User: The target is a DUF3800 domain-containing protein from Saccharopolyspora.

Target sequence: MFVHAYVDESYDLTIGVYILTASIVDLDDAEEIRCALRELHTGNGKLHWHKSNPEHRRRFSKCLSTLPVRHLIVIGRGRLMSSERARRKCMEALLPSLEDMGVNIVMFEARQRVNDRHDINMVDACRRRKLISRLSVIFAPRDHELLLWLPDVACGTVLAAERGEASYLEQLGDSTQLAGIEIR

Starting minibinder: MNKEKLLKELDRIFDSFLEYMKEDGDKSLEEFKDFLKKVSEAYSDTYGYTEEQKKIYEKYIKKFKEEFK

This is the structural model for those sequences.
């Protein structure tokens, strides 16, 4: 069984919310999912939830709801938090849960080199604390792995719900599993 | 899922990163090697097939050198 996860973040610190989402894919389904995502892209260039209008967002949410994908979502809430502190706390919740679900490899979107080093340190800290043991983590540019669009959309639906528009998240239904944590 | 599909996925990841470096990367052989090494180690540590993955790694190092000569 080759089960991988693809991770993205979204946040609005003005309302004290940080979201880290993993989209969980069995590699046997990966090409079917990539094909669906390619069809979604026609005429739009690159998929970016935050740059999309409501009609596109409804289309994206509906598409994801039909795919053989589960989304594990960690929502961090707190006042005066930094995105990097929130990311660390959410990662500490996310990674052990992914391992318990049988995920073997997690792919994160590569960020700037300094931020990627912070991510590596966060993962290493989780291993030292024995929060994970077998889980492997890799980093890749978003534009060259279509499956990284899955958590982009899923994160977007959750942030929209936090801002008062829950219909996109509701469309994903039982494919989502949400966990809340308090930061600070 | 069998060994061949797993190795094909690894090949796809390497090819995708090579295309990324053509478009927007700094075209450093060192950076390319670092990415390939980290991904190969994750796959090898998780699934094994170390010799087959080494062949794919060497294939892409050769491709990089030919592309950016």
């Amino acid at each position: 069984m080759f089960v991988h996860a693809y991770v993205d973040e979204s946040y609005d610190l003005t309302i004290g919310v940080y979201i880290l989402t993993a989209s969980i894919v069995d590699l046997d389904d990966a090409e079917e999912i990539r094909c669906a995502l390619r069809e979604l892209h026609t005429g739009n260039g690159k998929l970016h939830w935050h740059k999309s209008n409501p009609e596109h967002r409804r289309r994206f949410s509906k598409c994801l709801s039909t795919l053989p994908v589960r989304h594990l979502i960690v929502i961090g809430r707190g006042r005066l938090m930094s995105s990097e502190r929130a990311r660390r706390k959410c990662m500490e919740a996310l990674l052990p849960s992914l391992e318990d679900m049988g995920v073997n490899i997690v792919m994160f979107e590569a960020r700037q080199r300094v931020n990627d080093r912070h991510d590596i340190n966060m993962v290493d800290a989780c291993r030292r604390r024995k929060l994970i043991s077998r889980l492997s983590v890799i980093f890749a540019p978003r534009d060259h792995e279509l499956l990284l669009w899955l958590p982009d959309v899923a994160c977007g639906t959750v942030l929209a719900a936090e801002r008062g528009e829950a219909s996109y998240l509701e469309q994903l239904g039982d494919s989502t599993q949400l966990a809340g944590i308090e930061i600070r | 899922m069998n060994k061949e599909k797993l190795l094909k996925e690894l090949d796809r990841i390497f090819d995708s990163f090579l295309e990324y470096m053509k478009e927007d990367g700094d075209k450093s052989l060192e950076e390319f090697k670092d990415f390939l090494k980290k991904v190969s180690e994750a796959y090898s540590d998780t699934y094994g097939y170390t010799e087959e993955q080494k062949k794919i790694y060497e294939k892409y190092i050769k491709k990089f050198k030919e592309e950016f000569k």

Model: All structures and binding effects here are computational predictions, with no experimental measurements behind them.

User: Binder Arg12 lies against target Arg34 and forms a salt bridge with target Glu145. Does the Arg12Lys variant lose affinity?

Model: Yes, predicted affinity is lost. Lysine pairs with target Glu31 instead, and binder Ser16 loses its hydrogen bonds to target His144. Arginine's longer reach may help keep the first helix in place, so it stays.

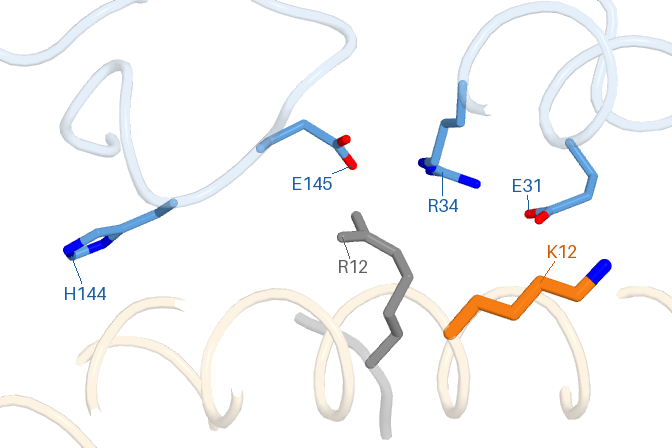
Arg12Lys near target Glu31, Arg34 and Glu145, with the old side chain gray, the new one orange and target residues blue. These views use one predicted model apiece and draw its polar contacts as dashes; only those that persist from model to model count as bonds in the text.

User: Phe35, in the binder's second helix, rests on target Ala140. Tell me whether Phe35Asn affects binding.

Model: It doesn't appear to in the prediction, and the incumbent, the best design so far, stays. Asparagine finds no lasting contact, and the binder shifts, bringing its Ile13 onto target Ile138. New contacts may offset those lost.

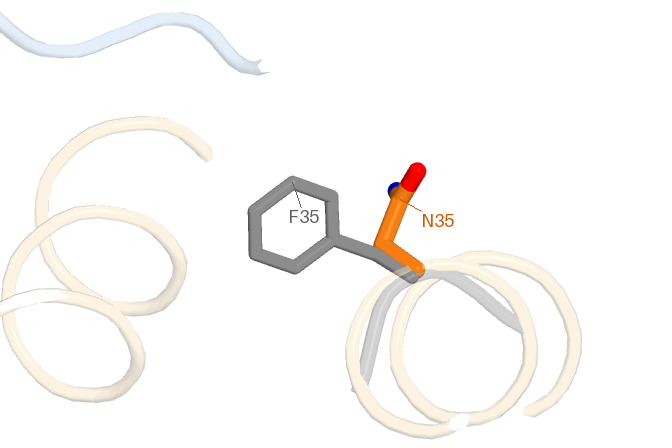
Phe35Asn, with the old binder overlaid on the new pose.

User: Binder Tyr43 sits against target His4 and Ile105. Would you expect Tyr43Trp to loosen the hold?

Model: No, the modelled hold is about the same, so tyrosine stays. Tryptophan covers the same two residues, suggesting that either aromatic ring serves here.

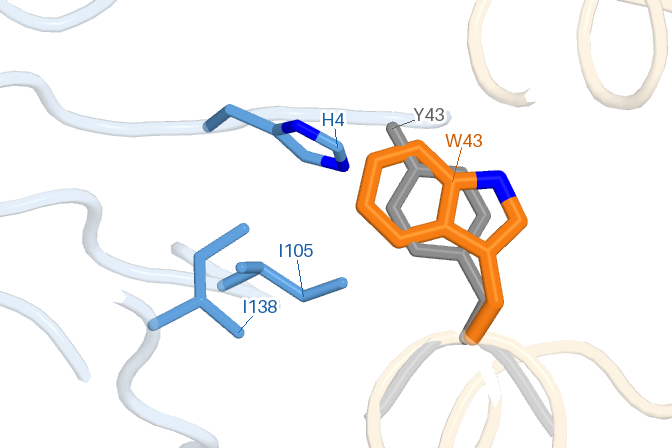
Tyr43Trp beside target His4, Ile105 and Ile138.

User: Binder Val39 contacts target Ile138. Does Val39Arg cost affinity?

Model: Yes, the predicted loss is large, and valine stays. The variant has no reliable placement on the target, so its contacts are unknown. A long, charged side chain probably fits badly against this hydrophobic strand residue.

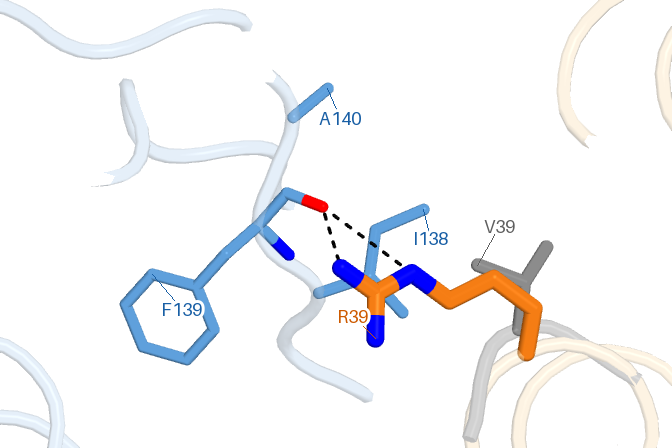
Val39Arg near target Ile138, Phe139 and Ala140.

User: Binder Ala42 only grazes target Ile105, Ser136 and Ile138. Tell me whether Ala42Ser affects binding.

Model: It seems to: predicted binding weakens, so alanine stays. Serine hydrogen-bonds to target Ser136, but binder Phe17 and Tyr20 lose contact with target Pro141 and His144, respectively. One new bond may not repay placing a hydroxyl between two isoleucines.

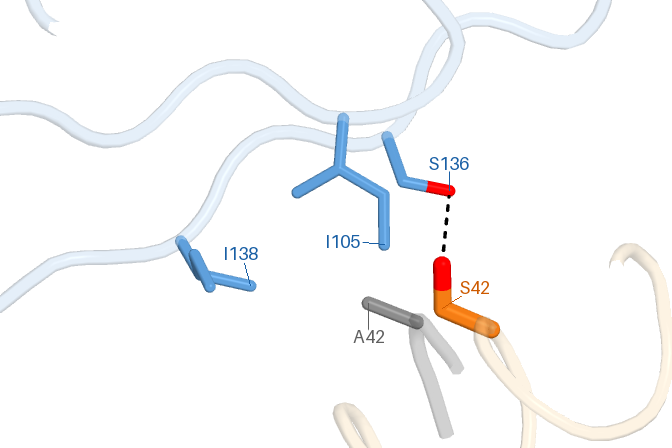
Ala42Ser among target Ile105, Ser136 and Ile138.

User: Binder Lys38 brushes target Ile120 and Ile138. Would you expect Lys38Gln to loosen the hold?

Model: No, it tightens the modelled hold, and this design becomes the incumbent. Glutamine lies along target Ile138 and hydrogen-bonds to the backbone of target Phe139. A neutral amide likely suits a spot offering both backbone partners and a nonpolar surface.

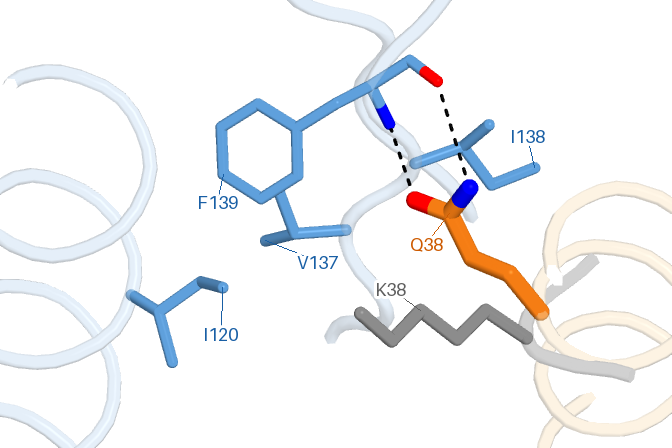
Lys38Gln near target Ile120, Val137, Ile138 and Phe139.

User: Binder Val39 still leans on target Ile138. Does the Val39Ile variant lose affinity?

Model: Yes, computed affinity falls, and valine stays. Isoleucine keeps that contact, but binder Ala42 comes away from target Ile138, and binder Lys5 from target Asp28. Together with the arginine result, this suggests little room beyond valine.

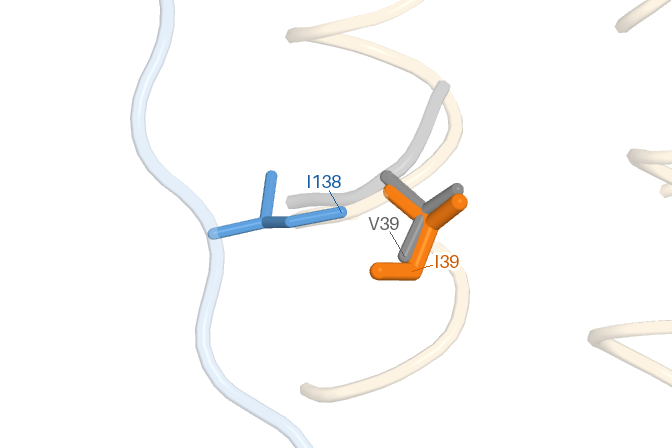
Val39Ile against target Ile138.

User: Binder Glu9 touches target Leu27 and pairs with Arg34, close to the target's like-charged Glu145. Binder Phe17 rests on target Pro141, binder Glu23 has no regular partner, and binder Gln38 meets target Ile138 and Phe139. Tell me whether Glu9Asp+Phe17Tyr+Glu23Asp+Gln38Glu affects binding.

Model: It seems to: predicted binding weakens greatly, and the incumbent stays. No trustworthy pose emerges. Aspartate may be too short for the salt bridge, and glutamate cannot donate a hydrogen bond as glutamine can, but the four effects cannot be separated.

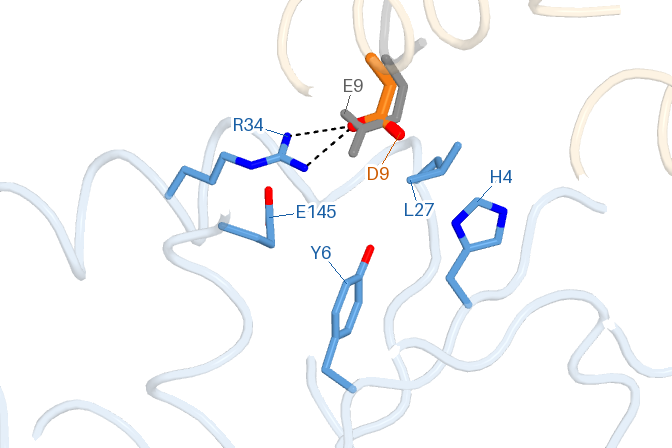
Glu9Asp near target Leu27, Arg34 and Glu145.

User: Binder Ile13, in the first helix, makes no consistent target contact. Would you expect Ile13Gln to loosen the hold?

Model: No, the predicted hold tightens, making this the incumbent. Glutamine hydrogen-bonds to target His144 and Glu145. Binder Ser16 and Phe17 also gain hydrogen bonds to that histidine, and binder Tyr20 reaches target Asp143. The amide seems to anchor the helix to a polar patch that isoleucine cannot use.

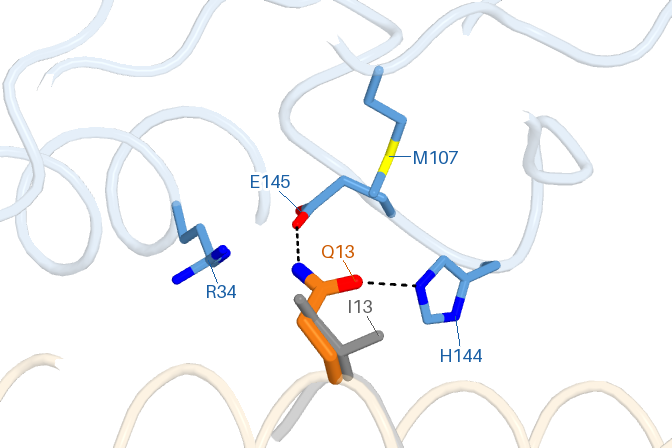
Ile13Gln near target Arg34, Met107, His144 and Glu145.

User: Binder Leu6 touches target Phe2, binder Gln13 makes those new bonds, and binder Phe35 covers target Ala140 and His144. Binder Thr46 contacts target Asn104 and Ile105 and hydrogen-bonds to Ser136. Does Leu6Ala+Gln13Ile+Phe35Tyr+Thr46Asn cost affinity?

Model: Yes, predicted affinity drops, and none is kept. Binder Ala6 still meets target Phe2, and binder Tyr35 adds a hydrogen bond to target His144. However, binder Ile13 forfeits both of glutamine's bonds, and binder Asn46 leaves target Ile105. Undoing Ile13Gln probably contributes, though the others may too.

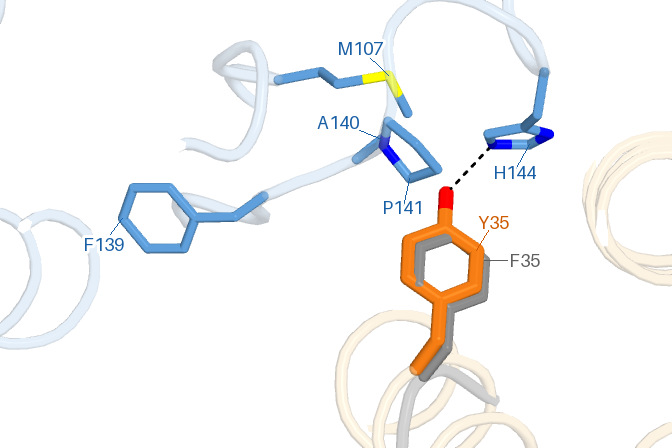
Phe35Tyr near target Ala140, Pro141 and His144.

User: Binder Met1 and Leu6 contact target Phe2, which binder Asn2 just skims. Binder Gln38 lies on target Ile138 and Phe139, bonding to the latter's backbone. Tell me whether Met1Tyr+Asn2Leu+Leu6Phe+Gln38Arg affects binding.

Model: It seems to: modelled binding weakens, and the incumbent stays. Binder Leu2 and Phe6 both meet target Phe2, while binder Tyr1 finds no stable partner. Binder Arg38 keeps the backbone bond but loses the packing. That loss may matter, although it is not tested alone.

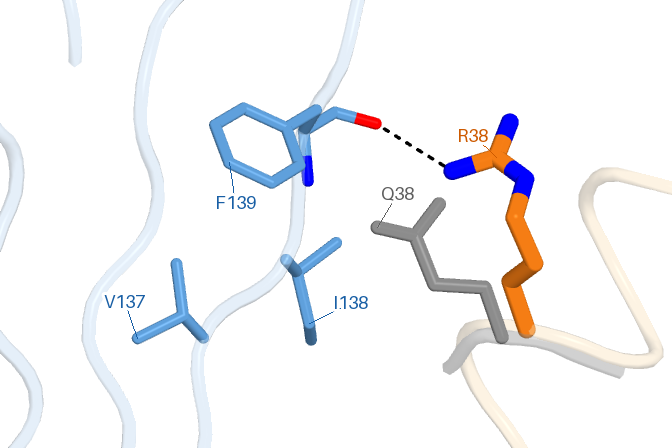
Gln38Arg beside target Val137, Ile138 and Phe139.

User: Binder Tyr47 nestles among target Phe2, His4, Asn104 and Ile105, hydrogen-bonding to His4 and Asn104. Would you expect Tyr47Phe to loosen the hold?

Model: Yes, it loosens in the prediction, so tyrosine stays. Phenylalanine keeps most of the packing but neither hydrogen bond. Binder Tyr43 also leaves target His4, and binder Thr46 leaves target Ile105. Only a hydroxyl is removed, so it likely secures this whole cluster.

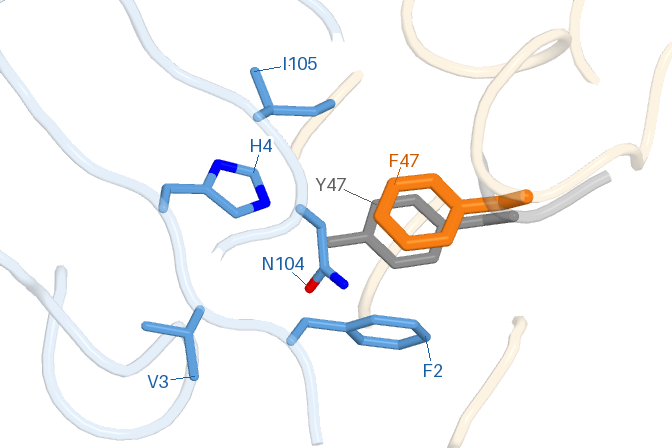
Tyr47Phe among target Phe2, His4, Asn104 and Ile105.

User: Binder Met1 touches target Phe2, binder Lys5 and Glu9 form salt bridges with target Asp28 and Arg34, respectively, and binder Gln38 holds target Ile138 and Phe139. Does the Met1Phe+Lys5Ile+Glu9Ile+Gln38Glu variant lose affinity?

Model: Yes, a large predicted loss, and the incumbent stays. The binder cannot be placed with confidence. Isoleucines cannot form either salt bridge, a plausible cause. This design and the one carrying Glu9Asp both alter Glu9 and include Gln38Glu, so neither position can be singled out.

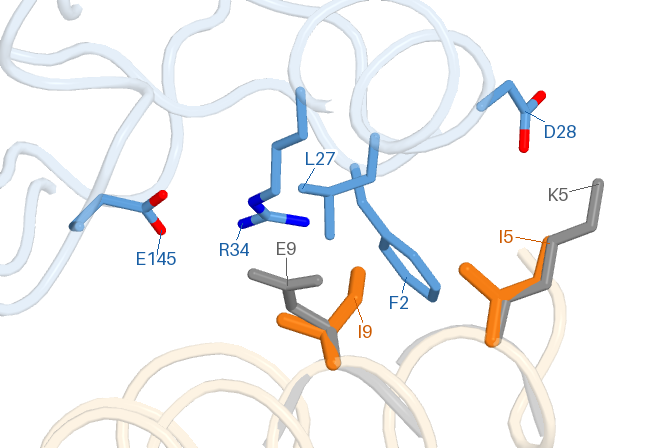
Glu9Ile and Lys5Ile overlaid on the incumbent's pose, near target Leu27, Asp28, Arg34 and Glu145.

User: Binder Leu6 contacts target Phe2, binder Arg12 target Arg34, and binder Ala42 target Ile138. Binder Phe17 rests on target Pro141 and His144, with a backbone hydrogen bond to the histidine. Tell me whether Leu6Ala+Arg12Leu+Phe17Leu+Ala42Lys affects binding.

Model: It seems to: computed binding weakens, and none is kept. The binder moves, its Ala6 losing the target and its Leu12 hardly reaching target Arg34. Binder Leu17 lands on target Ile138, while binder Lys42 contacts target Phe2, Asn104 and Ile105 and hydrogen-bonds to Ser136 and the Arg134 backbone. These gains apparently fail to replace the earlier fit, including the lost salt bridge from binder Lys5 to target Asp28.

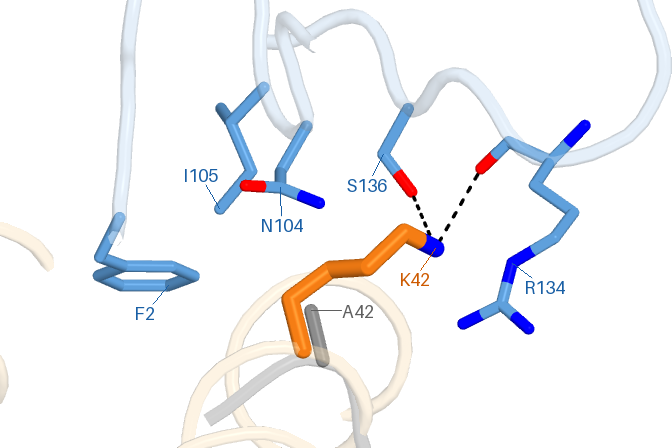
Ala42Lys near target Phe2, Asn104, Ile105, Arg134 and Ser136, with the old binder overlaid on the new pose.

User: Binder Leu6 meets target Phe2, binder Phe17 target Pro141 and His144, and binder Thr46 target Asn104, Ile105 and Ser136. Binder Glu41 has no settled contact. Would you expect Leu6Ile+Phe17Tyr+Glu41Lys+Thr46Ser to loosen the hold?

Model: No, the predicted hold tightens, and all four enter the incumbent. Binder Ile6 and Tyr17 keep their predecessors' contacts, binder Lys41 remains unpartnered, and binder Asn2 replaces Met1 against target Phe2. Binder Ser46 retains target Ile105 and the Ser136 bond, and adds a hydrogen bond to the target's Asn104 backbone. That may help, but no substitution can be credited alone.

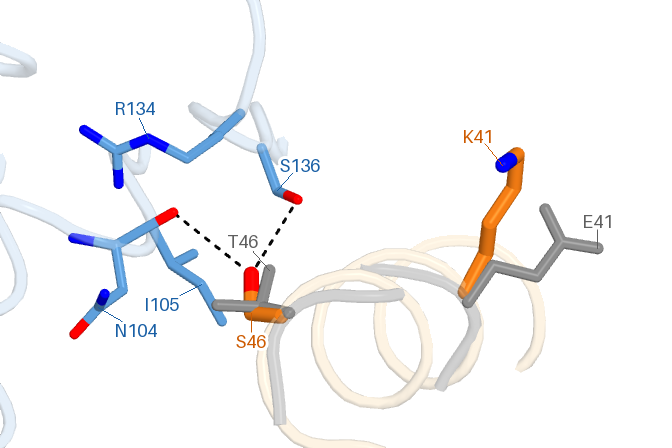
Thr46Ser and Glu41Lys near target Asn104, Ile105, Arg134 and Ser136.

User: Which design is best overall?

Model: The one carrying Leu6Ile+Ile13Gln+Phe17Tyr+Lys38Gln+Glu41Lys+Thr46Ser. It is predicted to bind far better than the start, with a confidently modelled interface.

Final sequence: MNKEKILKELDRQFDSYLEYMKEDGDKSLEEFKDFLKQVSKAYSDSYGYTEEQKKIYEKYIKKFKEEFK

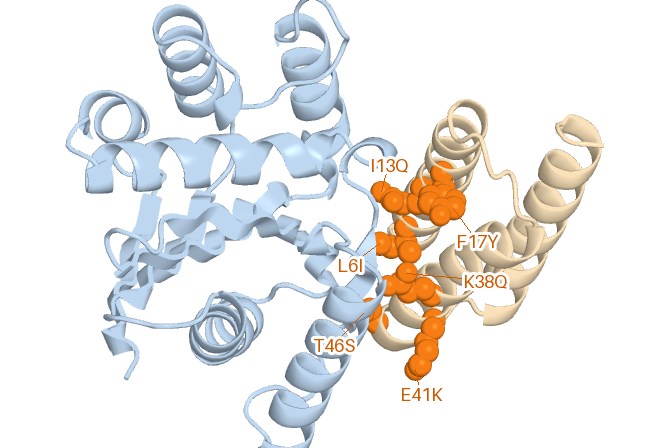
The final complex, with the target pale blue, the binder pale orange and side chains that differ from the start as orange spheres.

User: What does this target want from a binder?

Model: On the binder's first helix, the predictions favor Gln13 bonding to target His144 and Glu145, supported by Ser16 and aromatic rings at 17 and 20 around target Pro141 and His144. They prefer arginine to lysine at 12. The best design also keeps binder Lys5 and Glu9 paired with target Asp28 and Arg34, and a hydrophobic residue at 6 against target Phe2, though these are never tested singly.

On the second helix, they favor neutral Gln38 bonding to the target's Phe139 backbone, small nonpolar Val39 and Ala42 against target Ile138, and an aromatic at 43. Binder Tyr47 should keep its hydroxyl for target His4 and Asn104, while serine at 46 suits target Asn104 and Ser136. Position 35 appears more tolerant.

They disfavor anything larger than valine at 39, serine at 42 and phenylalanine at 47. Charged residues at 38 are also suspect, though glutamate and arginine appear there only alongside other substitutions.